# Fitting a nanobody to the ATP-cone domain of NrdR

A protein surface that mixes small hydrophobic side chains with charged ones poses a double problem. A binder must cover the nonpolar groups closely while leaving the neighboring charges either a partner or access to water. Here that surface is a largely helical site on the ATP-cone domain of the transcriptional repressor NrdR from Lachnoclostridium phytofermentans, and the binder is a nanobody (VHH).

Target sequence: LVVIKKDNNREPYDRSKIEAGVFRSCHKRPISVDQINALVDEVENTIFNLEEKEVPSNKIGEIVMDKLKSLDAVAYVRFASVYREFKDVNT

Starting nanobody: EVQLVESGGGLVQAGGSLRLSCVASGITIENLLLAWYRQPPGNERDWVATIKDDIIVIADSVKGRFTVSRDNAKNTLYLQMNSLEPEDTATYYCWDDEHDIWGQGTLVTVSS

Predicted structure:
Amino acid sequence: LVVIKKDNNREPYDRSKIEAGVFRSCHKRPISVDQINALVDEVENTIFNLEEKEVPSNKIGEIVMDKLKSLDAVAYVRFASVYREFKDVNT
Amino acid sequence: EVQLVESGGGLVQAGGSLRLSCVASGITIENLLLAWYRQPPGNERDWVATIKDDIIVIADSVKGRFTVSRDNAKNTLYLQMNSLEPEDTATYYCWDDEHDIWGQGTLVTVSS
């Protein structure tokens, strides 16, 4: 699975980037490590169920935001504000 | 000293409207993640809405009836509550994520 960044560069899919972003967004929220791990598993399953060989990075961000919105609204808004700032070069 | 002060609560009949205000002092709200919570009598505090910049999320239980906004010039966060129901009766609080501070709350009572 390959991730297509906004600058059209390609890199291999890396679960740990998703984990880091989600952990940062959940800082000081009443969300357990088990809940975070389950969310990242759901994101990963959703990505692989697209059955695509290449996935845009902004699509991955949208999947993460959708799952975070159901988990904790504050974590979601934290993630979404950072995601909008990263939309160009720092994916 | 950083403070959040809620106002605008009161007694209103079902179907009515109220606008709550949360005035901040000691901080500038423009770039902050802010939220409204409510605590119904005898119950835990529930999340109502969150706003940062143009990102707004509203709880499903009040979606379509409540809206959140802010006025940066007045350093004030607002909660517009329409089509109020008795179940909306609660003390309403504003909260600032960065400083982890709460206002003292404003009571809203919705009568049938």
């Amino acid at each position: 699975l390959v991730v297509i960044k906004k600058d059209n560069n390609r890199e291999p899919y890396d679960r740990s980037k998703i984990e880091a972003g989600v952990f940062r967004s959940c800082h000081k929220r009443p969300i357990s490590v088990d809940q975070i791990n389950a969310l990242v598993d759901e994101v990963e399953n959703t990505i692989f169920n697209l059955e695509e060989k290449e996935v845009p990075s902004n699509k991955i961000g949208e999947i993460v935001m959708d799952k975070l919105k159901s988990l904790d609204a504050v974590a979601y808004v934290r993630f979404a504000s950072v995601y909008r700032e990263f939309k160009d070069v720092n994916t | 000293e950083v403070q959040l002060v809620e106002s605008g609560g009161g007694l209103v009949q079902a179907g009515g409207s109220l606008r709550l205000s949360c005035v901040a002092s000691g901080i500038t709200i423009e770039n902050l993640l802010l939220a409204w919570y409510r605590q119904p009598p005898g119950n835990e505090r529930d999340w109502v809405a969150t706003i940062k910049d143009d990102i707004i999320v509203i709880a499903d239980s009040v979606k379509g009836r409540f809206t959140v906004s802010r006025d940066n010039a007045k350093n004030t966060l607002y909660l517009q509550m329409n089509s109020l129901e008795p179940e909306d009766t609660a003390t309403y609080y504003c909260w600032d994520d960065e400083h982890d501070i709460w206002g003292q709350g404003t009571l809203v009572t919705v009568s049938s």

All structures and binding outcomes here are predictions from a modeled interface, not measurements. Numbering is sequential along each chain, with no antibody scheme applied.

At the start, the nanobody's Leu33 (CDR1), Trp47 (framework) and Trp95 (CDR3) cover a patch formed by the target's Ala73, Val74 and Val77. CDR2 contributes Thr50, Lys52, Ile55 and Val57, which together reach from the target's Tyr76 to its Arg84. The binder's Asp54 and Asp97 form salt bridges with the target's Arg84 and Arg78, respectively. Each step makes replacements in the parent sequence, the best design up to that point.

## Step 1: L33M, I55E and V57L

The L33M/I55E/V57L variant is predicted to be a far weaker binder than the parent sequence. In the parent, Leu33 touches the target's Val74, Val77 and Arg78, Ile55 lies against its Val77, Ala80, Ser81 and Arg84, and Val57 meets its Tyr76. The variant has no reliable placement. Burying a glutamate in place of Ile55 is plausibly costly, but the three effects cannot be separated.

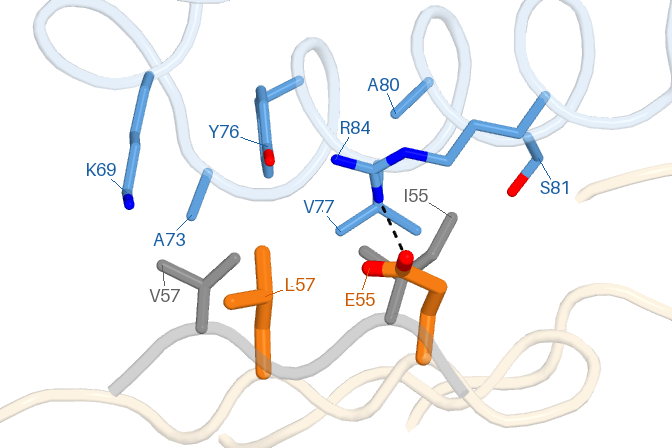
I55E and V57L near the target's Tyr76, Val77 and Arg84, with old side chains gray, new ones orange and target residues blue. Only one of the repeated predictions is pictured each time, with dashes for its possible hydrogen bonds; only those that persist from model to model count as bonds in the text.

## Step 2: K52L, E98P and H99R

Variant K52L/E98P/H99R, modeled against the target, shows a large loss in affinity. Lys52 rests against the target's Val77 and Ser81, whereas Glu98 and His99 in CDR3 make no lasting contact. The model finds no convincing arrangement for the variant. Either the loss of lysine or a proline-induced change in CDR3 could contribute.

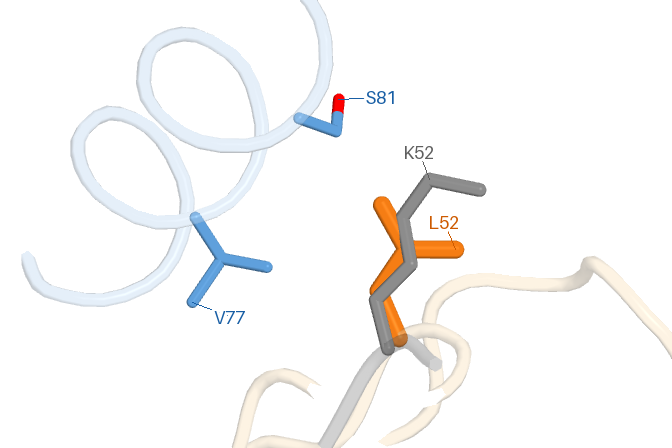
K52L beside the target's Val77 and Ser81.

## Step 3: K52E, D54Y and I55L

By the model's reckoning, the K52E/D54Y/I55L variant binds far more weakly than the parent sequence. These CDR2 replacements reverse a charge beside the target's Ser81, remove the acidic partner of its Arg84 and reshape the side chain over its Ala80. The resulting complex is too uncertain to single out a cause.

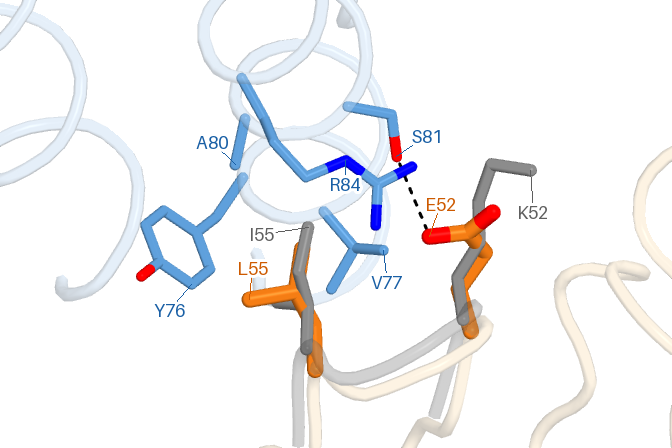
I55L and K52E with the target's Val77, Ala80, Ser81 and Arg84.

## Step 4: K52V

K52V leaves the nanobody a far weaker predicted binder. The lysine's contacts with the target's Val77 and Ser81 give way to an unresolved binding geometry. Valine is short, branched and neutral, so lysine's reach, flexibility or charge apparently matters here.

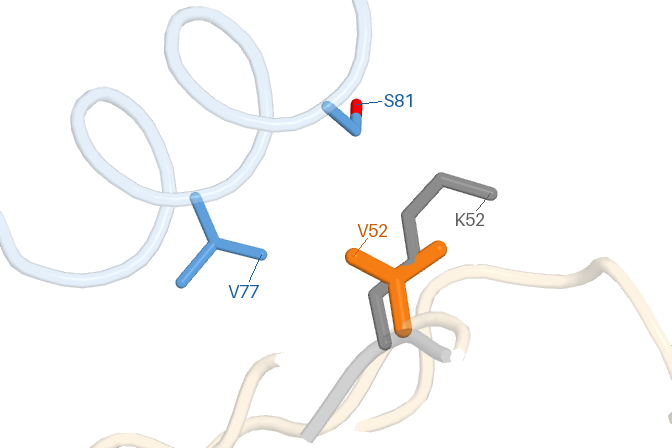
K52V next to the target's Val77 and Ser81.

## Step 5: D54E, I55D and W95Y

The D54E/I55D/W95Y variant is expected to bind far more weakly than the parent sequence. It lengthens the acid that pairs with the target's Arg84, puts a charge in place of Ile55 and shrinks the aromatic ring against the target's Val74. No dependable complex emerges. Lost hydrophobic coverage is a reasonable, though untested, explanation.

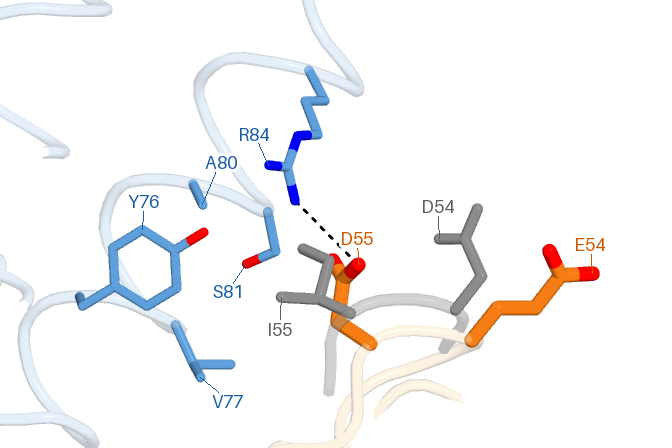
I55D and D54E near the target's Val77, Ala80 and Arg84.

## Step 6: I55S

Modeling variant I55S against the target gives a large loss in affinity. Isoleucine spans the target's helix from Val77 to Arg84, while the serine variant cannot be positioned with confidence. This single replacement suggests that the small Ala80 and Ser81 leave room that needs a substantial nonpolar side chain.

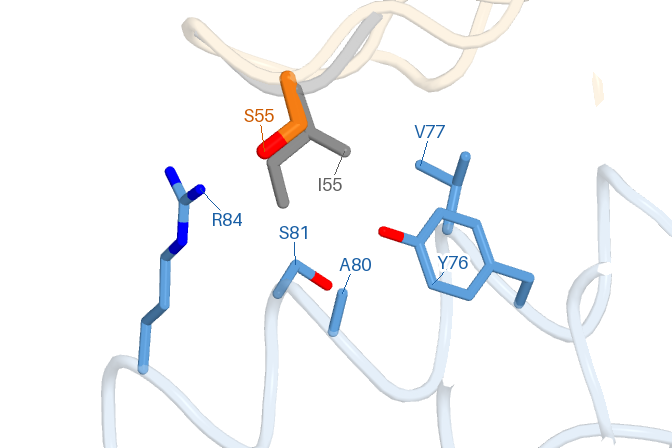
I55S laid onto the parent's pose, by the target's Val77, Ala80, Ser81 and Arg84.

## Step 7: D53Y

By the model's reckoning, the D53Y variant is a stronger binder than the parent sequence. Asp53 in CDR2 has no steady partner, but tyrosine reaches the target's Ser81, while the binder's Lys52 loses touch with Val77. The ring probably helps by adding contact surface, and removing an unpaired charge may also contribute. D53Y is carried forward.

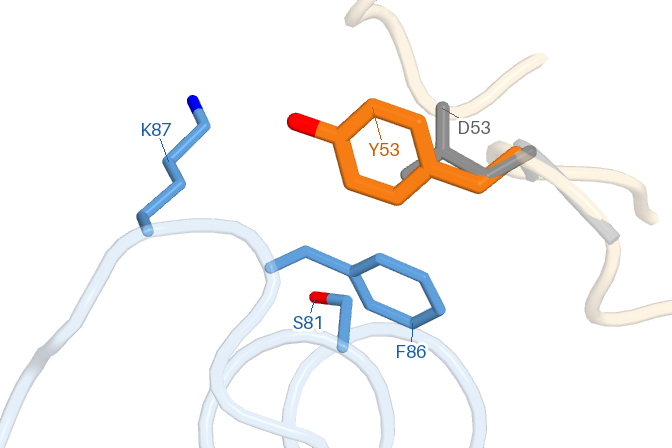
D53Y with the target's Ser81, Phe86 and Lys87.

## Step 8: T50P

T50P makes the nanobody a stronger predicted binder. Threonine touches only the target's Val77, whereas proline also meets Ala73 and Val74, and the binder's Val57 gains contact with the target's Lys69. A compact nonpolar ring seems to suit this patch better than a hydroxyl-bearing side chain. T50P joins the parent sequence.

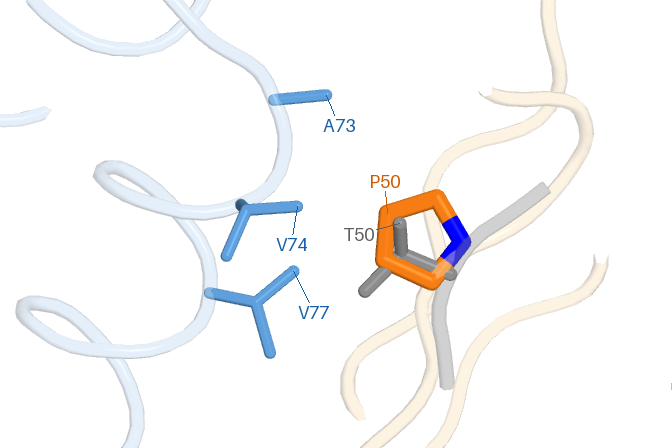
T50P at the target's Ala73, Val74 and Val77.

## Step 9: K52T

The K52T variant is predicted to bind far more weakly than the parent sequence. Lys52 now touches only the target's Ser81, yet with threonine the model cannot settle on a complex. Threonine has roughly valine's shape, so adding a hydroxyl does not appear to make a short, branched residue acceptable.

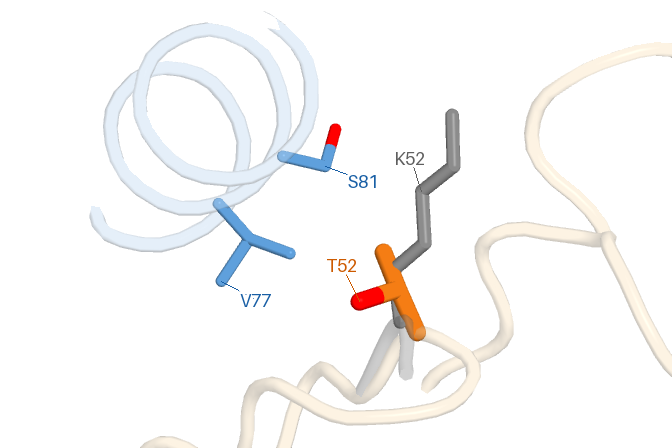
K52T near the target's Val77 and Ser81.

## Step 10: P50K, V57A and D97Y

Variant P50K/V57A/D97Y shows a large loss in computed affinity. It brings a charge to the target's Ala73, Val74 and Val77, trims the side chain against its Lys69, Ala73 and Tyr76, and removes the acid paired with its Arg78. The variant lacks a trustworthy placement, and any of these changes could be responsible.

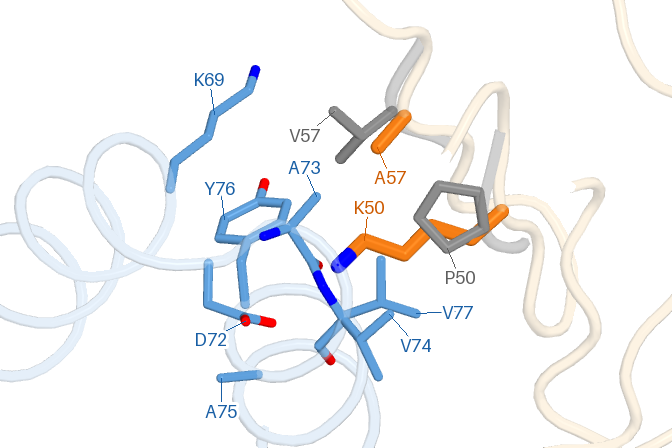
P50K and V57A laid onto the parent's pose, near the target's Lys69, Ala73, Tyr76 and Val77.

## Step 11: I51T, D54R and V57L

By the model's reckoning, the I51T/D54R/V57L variant binds more strongly than the parent sequence. Position 54 switches salt-bridge partners, from the target's Arg84 to its Glu85. Leu57 keeps valine's contacts with the target's Lys69, Ala73 and Tyr76, and Thr51, like isoleucine, only grazes its Val77. The binder's Tyr53 leaves Ser81. The new ion pair or the larger leucine may help, but neither is isolated. All three replacements are carried forward.

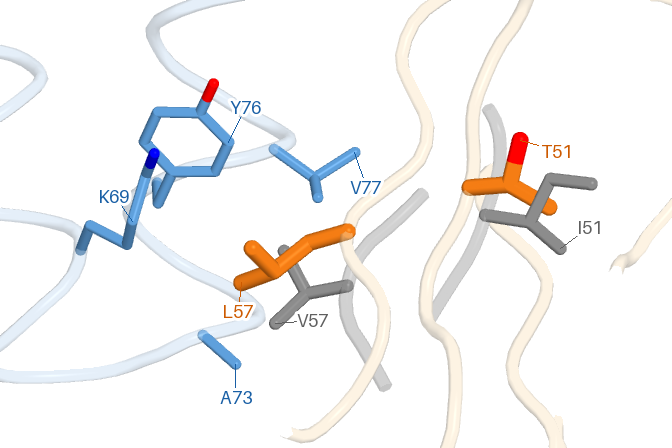
V57L and I51T with the target's Lys69, Ala73, Tyr76 and Val77.

## Step 12: L33F

L33F leaves the nanobody a far weaker binder in the prediction. Phenylalanine meets the same target residues as leucine, namely Val74, Val77 and Arg78, although the binder's Leu57 loses contact with Lys69. The contacts alone hardly explain so large a drop. The bulkier ring may disturb how the nanobody sits.

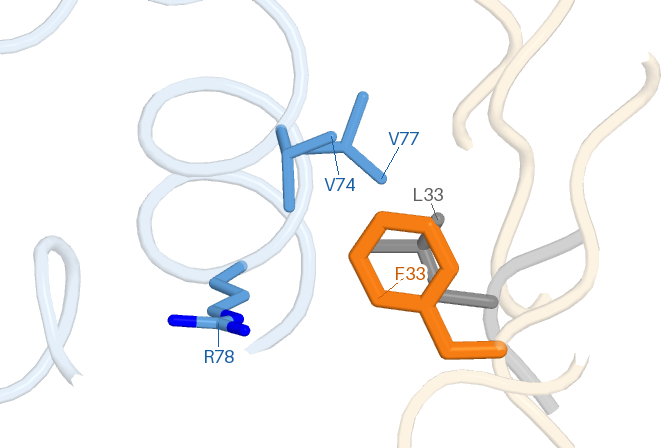
L33F against the target's Val74, Val77 and Arg78.

## Step 13: L33D

The L33D variant is expected to be a far weaker binder than the parent sequence. Aspartate holds none of leucine's contacts and forms no lasting bridge to the target's Arg78. The binder's Lys52 now touches Val77 and Arg78, and its Lys63 comes close to the target's like-charged Lys69. Losing nonpolar cover over the target's valines is the likely cost, perhaps compounded by repulsion.

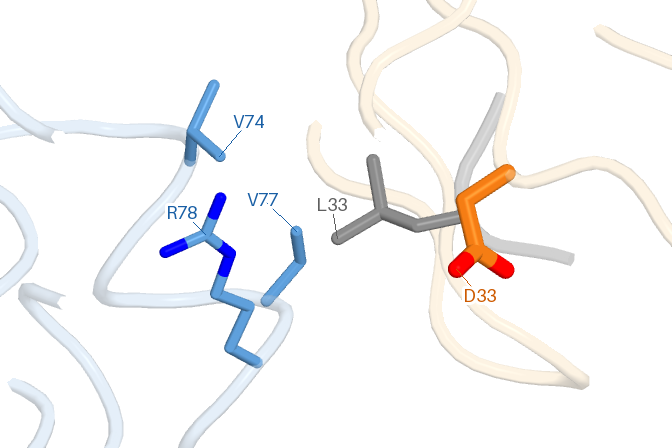
L33D near the target's Val74, Val77 and Arg78.

## Step 14: L33P

Variant L33P, modeled against the target, shows a loss in affinity, though a smaller one than L33F or L33D. Proline no longer keeps hold of the target's Val74, Val77 or Arg78. Being nonpolar is apparently insufficient, and this position seems to need leucine's length and shape as well.

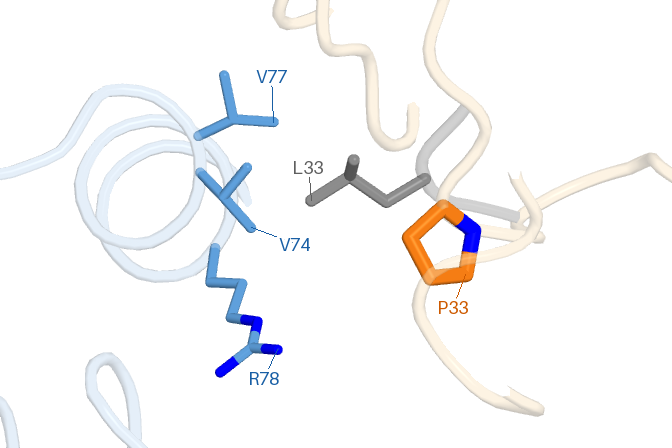
L33P beside the target's Val74, Val77 and Arg78.

## Step 15: K52L

By the model's reckoning, the K52L variant is a weaker binder than the parent sequence. Leucine preserves the contact with the target's Ser81, and the binder's Arg54 even gains a backbone hydrogen bond to Glu85. These contacts do not account for the decline. Together with the valine and threonine results, it suggests a preference for lysine's long, charged chain.

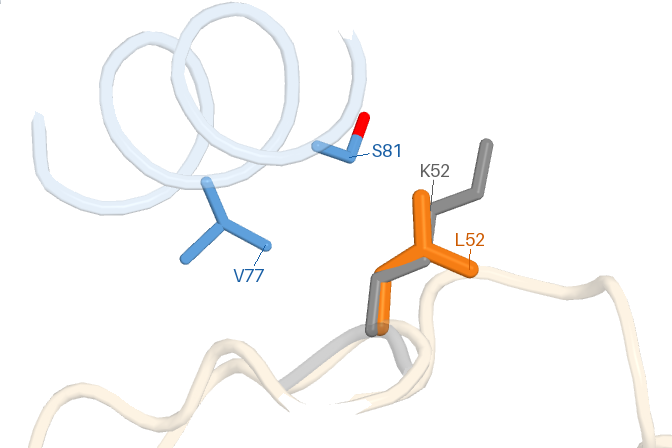
K52L with the target's Val77 and Ser81.

## Step 16: Y53L

Y53L leaves predicted binding about as good as before. In the current parent, Tyr53 lies against the target's Glu85, which leucine merely brushes. Neither the aromatic ring nor that close contact seems essential, so the earlier gain may owe something to removing aspartate. The parent sequence keeps tyrosine.

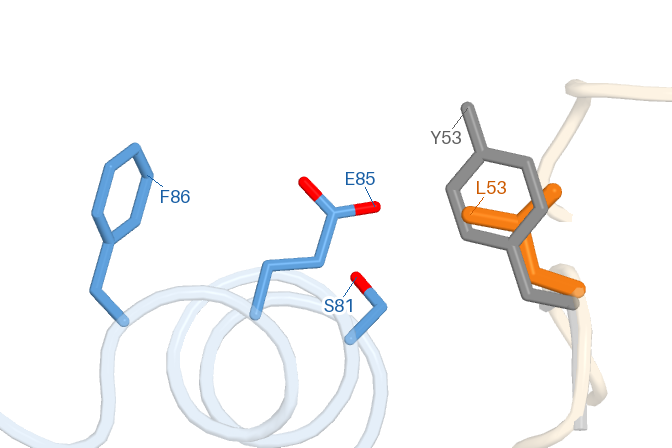
Y53L near the target's Ser81, Glu85 and Phe86.

## Step 17: R54G

The R54G variant is predicted to be a weaker binder than the parent sequence. The salt bridge to the target's Glu85 disappears, and glycine supplies no steady contact in its place. The lost polar interaction, or a more flexible CDR2, could explain the result.

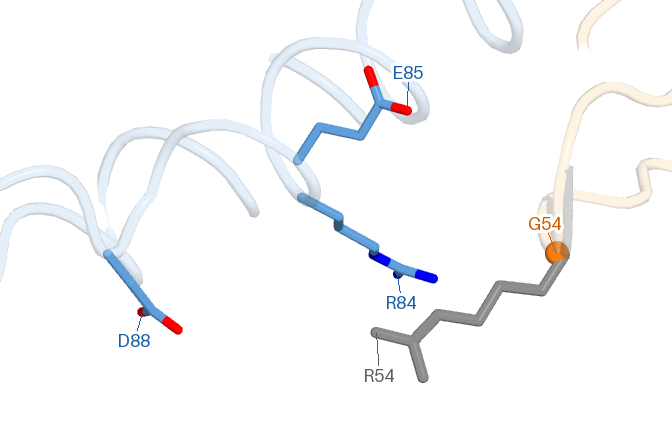
R54G by the target's Arg84, Glu85 and Asp88.

## Step 18: R54S

Variant R54S shows essentially no change in computed affinity. Serine replaces the salt bridge with a hydrogen bond to the target's Glu85, and the binder's Ile55 also gains contact with that residue. Set beside glycine, this suggests that a polar link suffices without a positive charge. The parent sequence retains arginine.

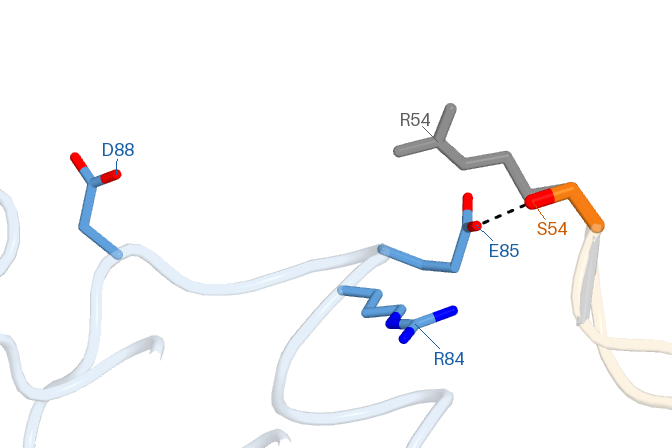
R54S by the target's Arg84, Glu85 and Asp88.

## What the target asks of a binder

The best design is the one from step 11, carrying T50P, I51T, D53Y, D54R and V57L. It is predicted to bind far better than the starting nanobody, with moderate confidence in the modeled interface.

Final nanobody: EVQLVESGGGLVQAGGSLRLSCVASGITIENLLLAWYRQPPGNERDWVAPTKYRIILIADSVKGRFTVSRDNAKNTLYLQMNSLEPEDTATYYCWDDEHDIWGQGTLVTVSS

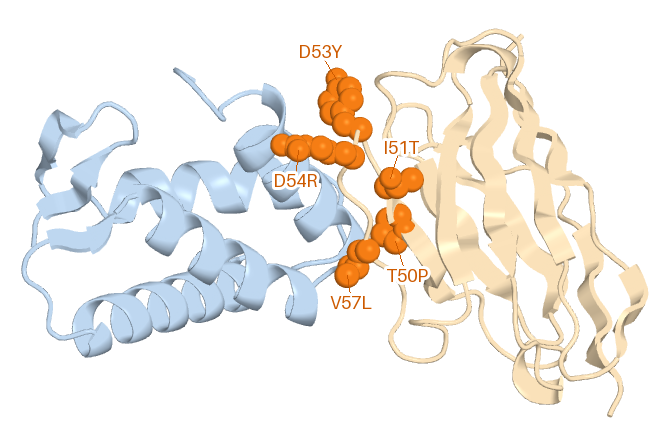
The final complex, with the target pale blue, the binder pale orange and side chains that differ from the start as orange spheres.

The predictions favor closely fitted nonpolar cover for the target's Ala73, Val74, Val77 and Ala80. On the binder, that means leucine at 33, compact proline at 50 and isoleucine at 55. Trp47 and Trp95 complete this cover, and Leu57 extends it to the target's Lys69 and Tyr76, although their individual contributions are not isolated.

Around this core, the predictions favor lysine at binder position 52 beside the target's Ser81, and a hydrogen-bond donor such as arginine or serine at 54 facing its Glu85. Position 53 accepts tyrosine or leucine. The binder's Asp97 pairs with the target's Arg78 in both the starting and final designs, but is never tested alone.

The changes to avoid, on these predictions, are a bulkier, shorter or acidic residue at 33, valine, threonine or leucine at 52, glycine at 54, and a small polar side chain at 55.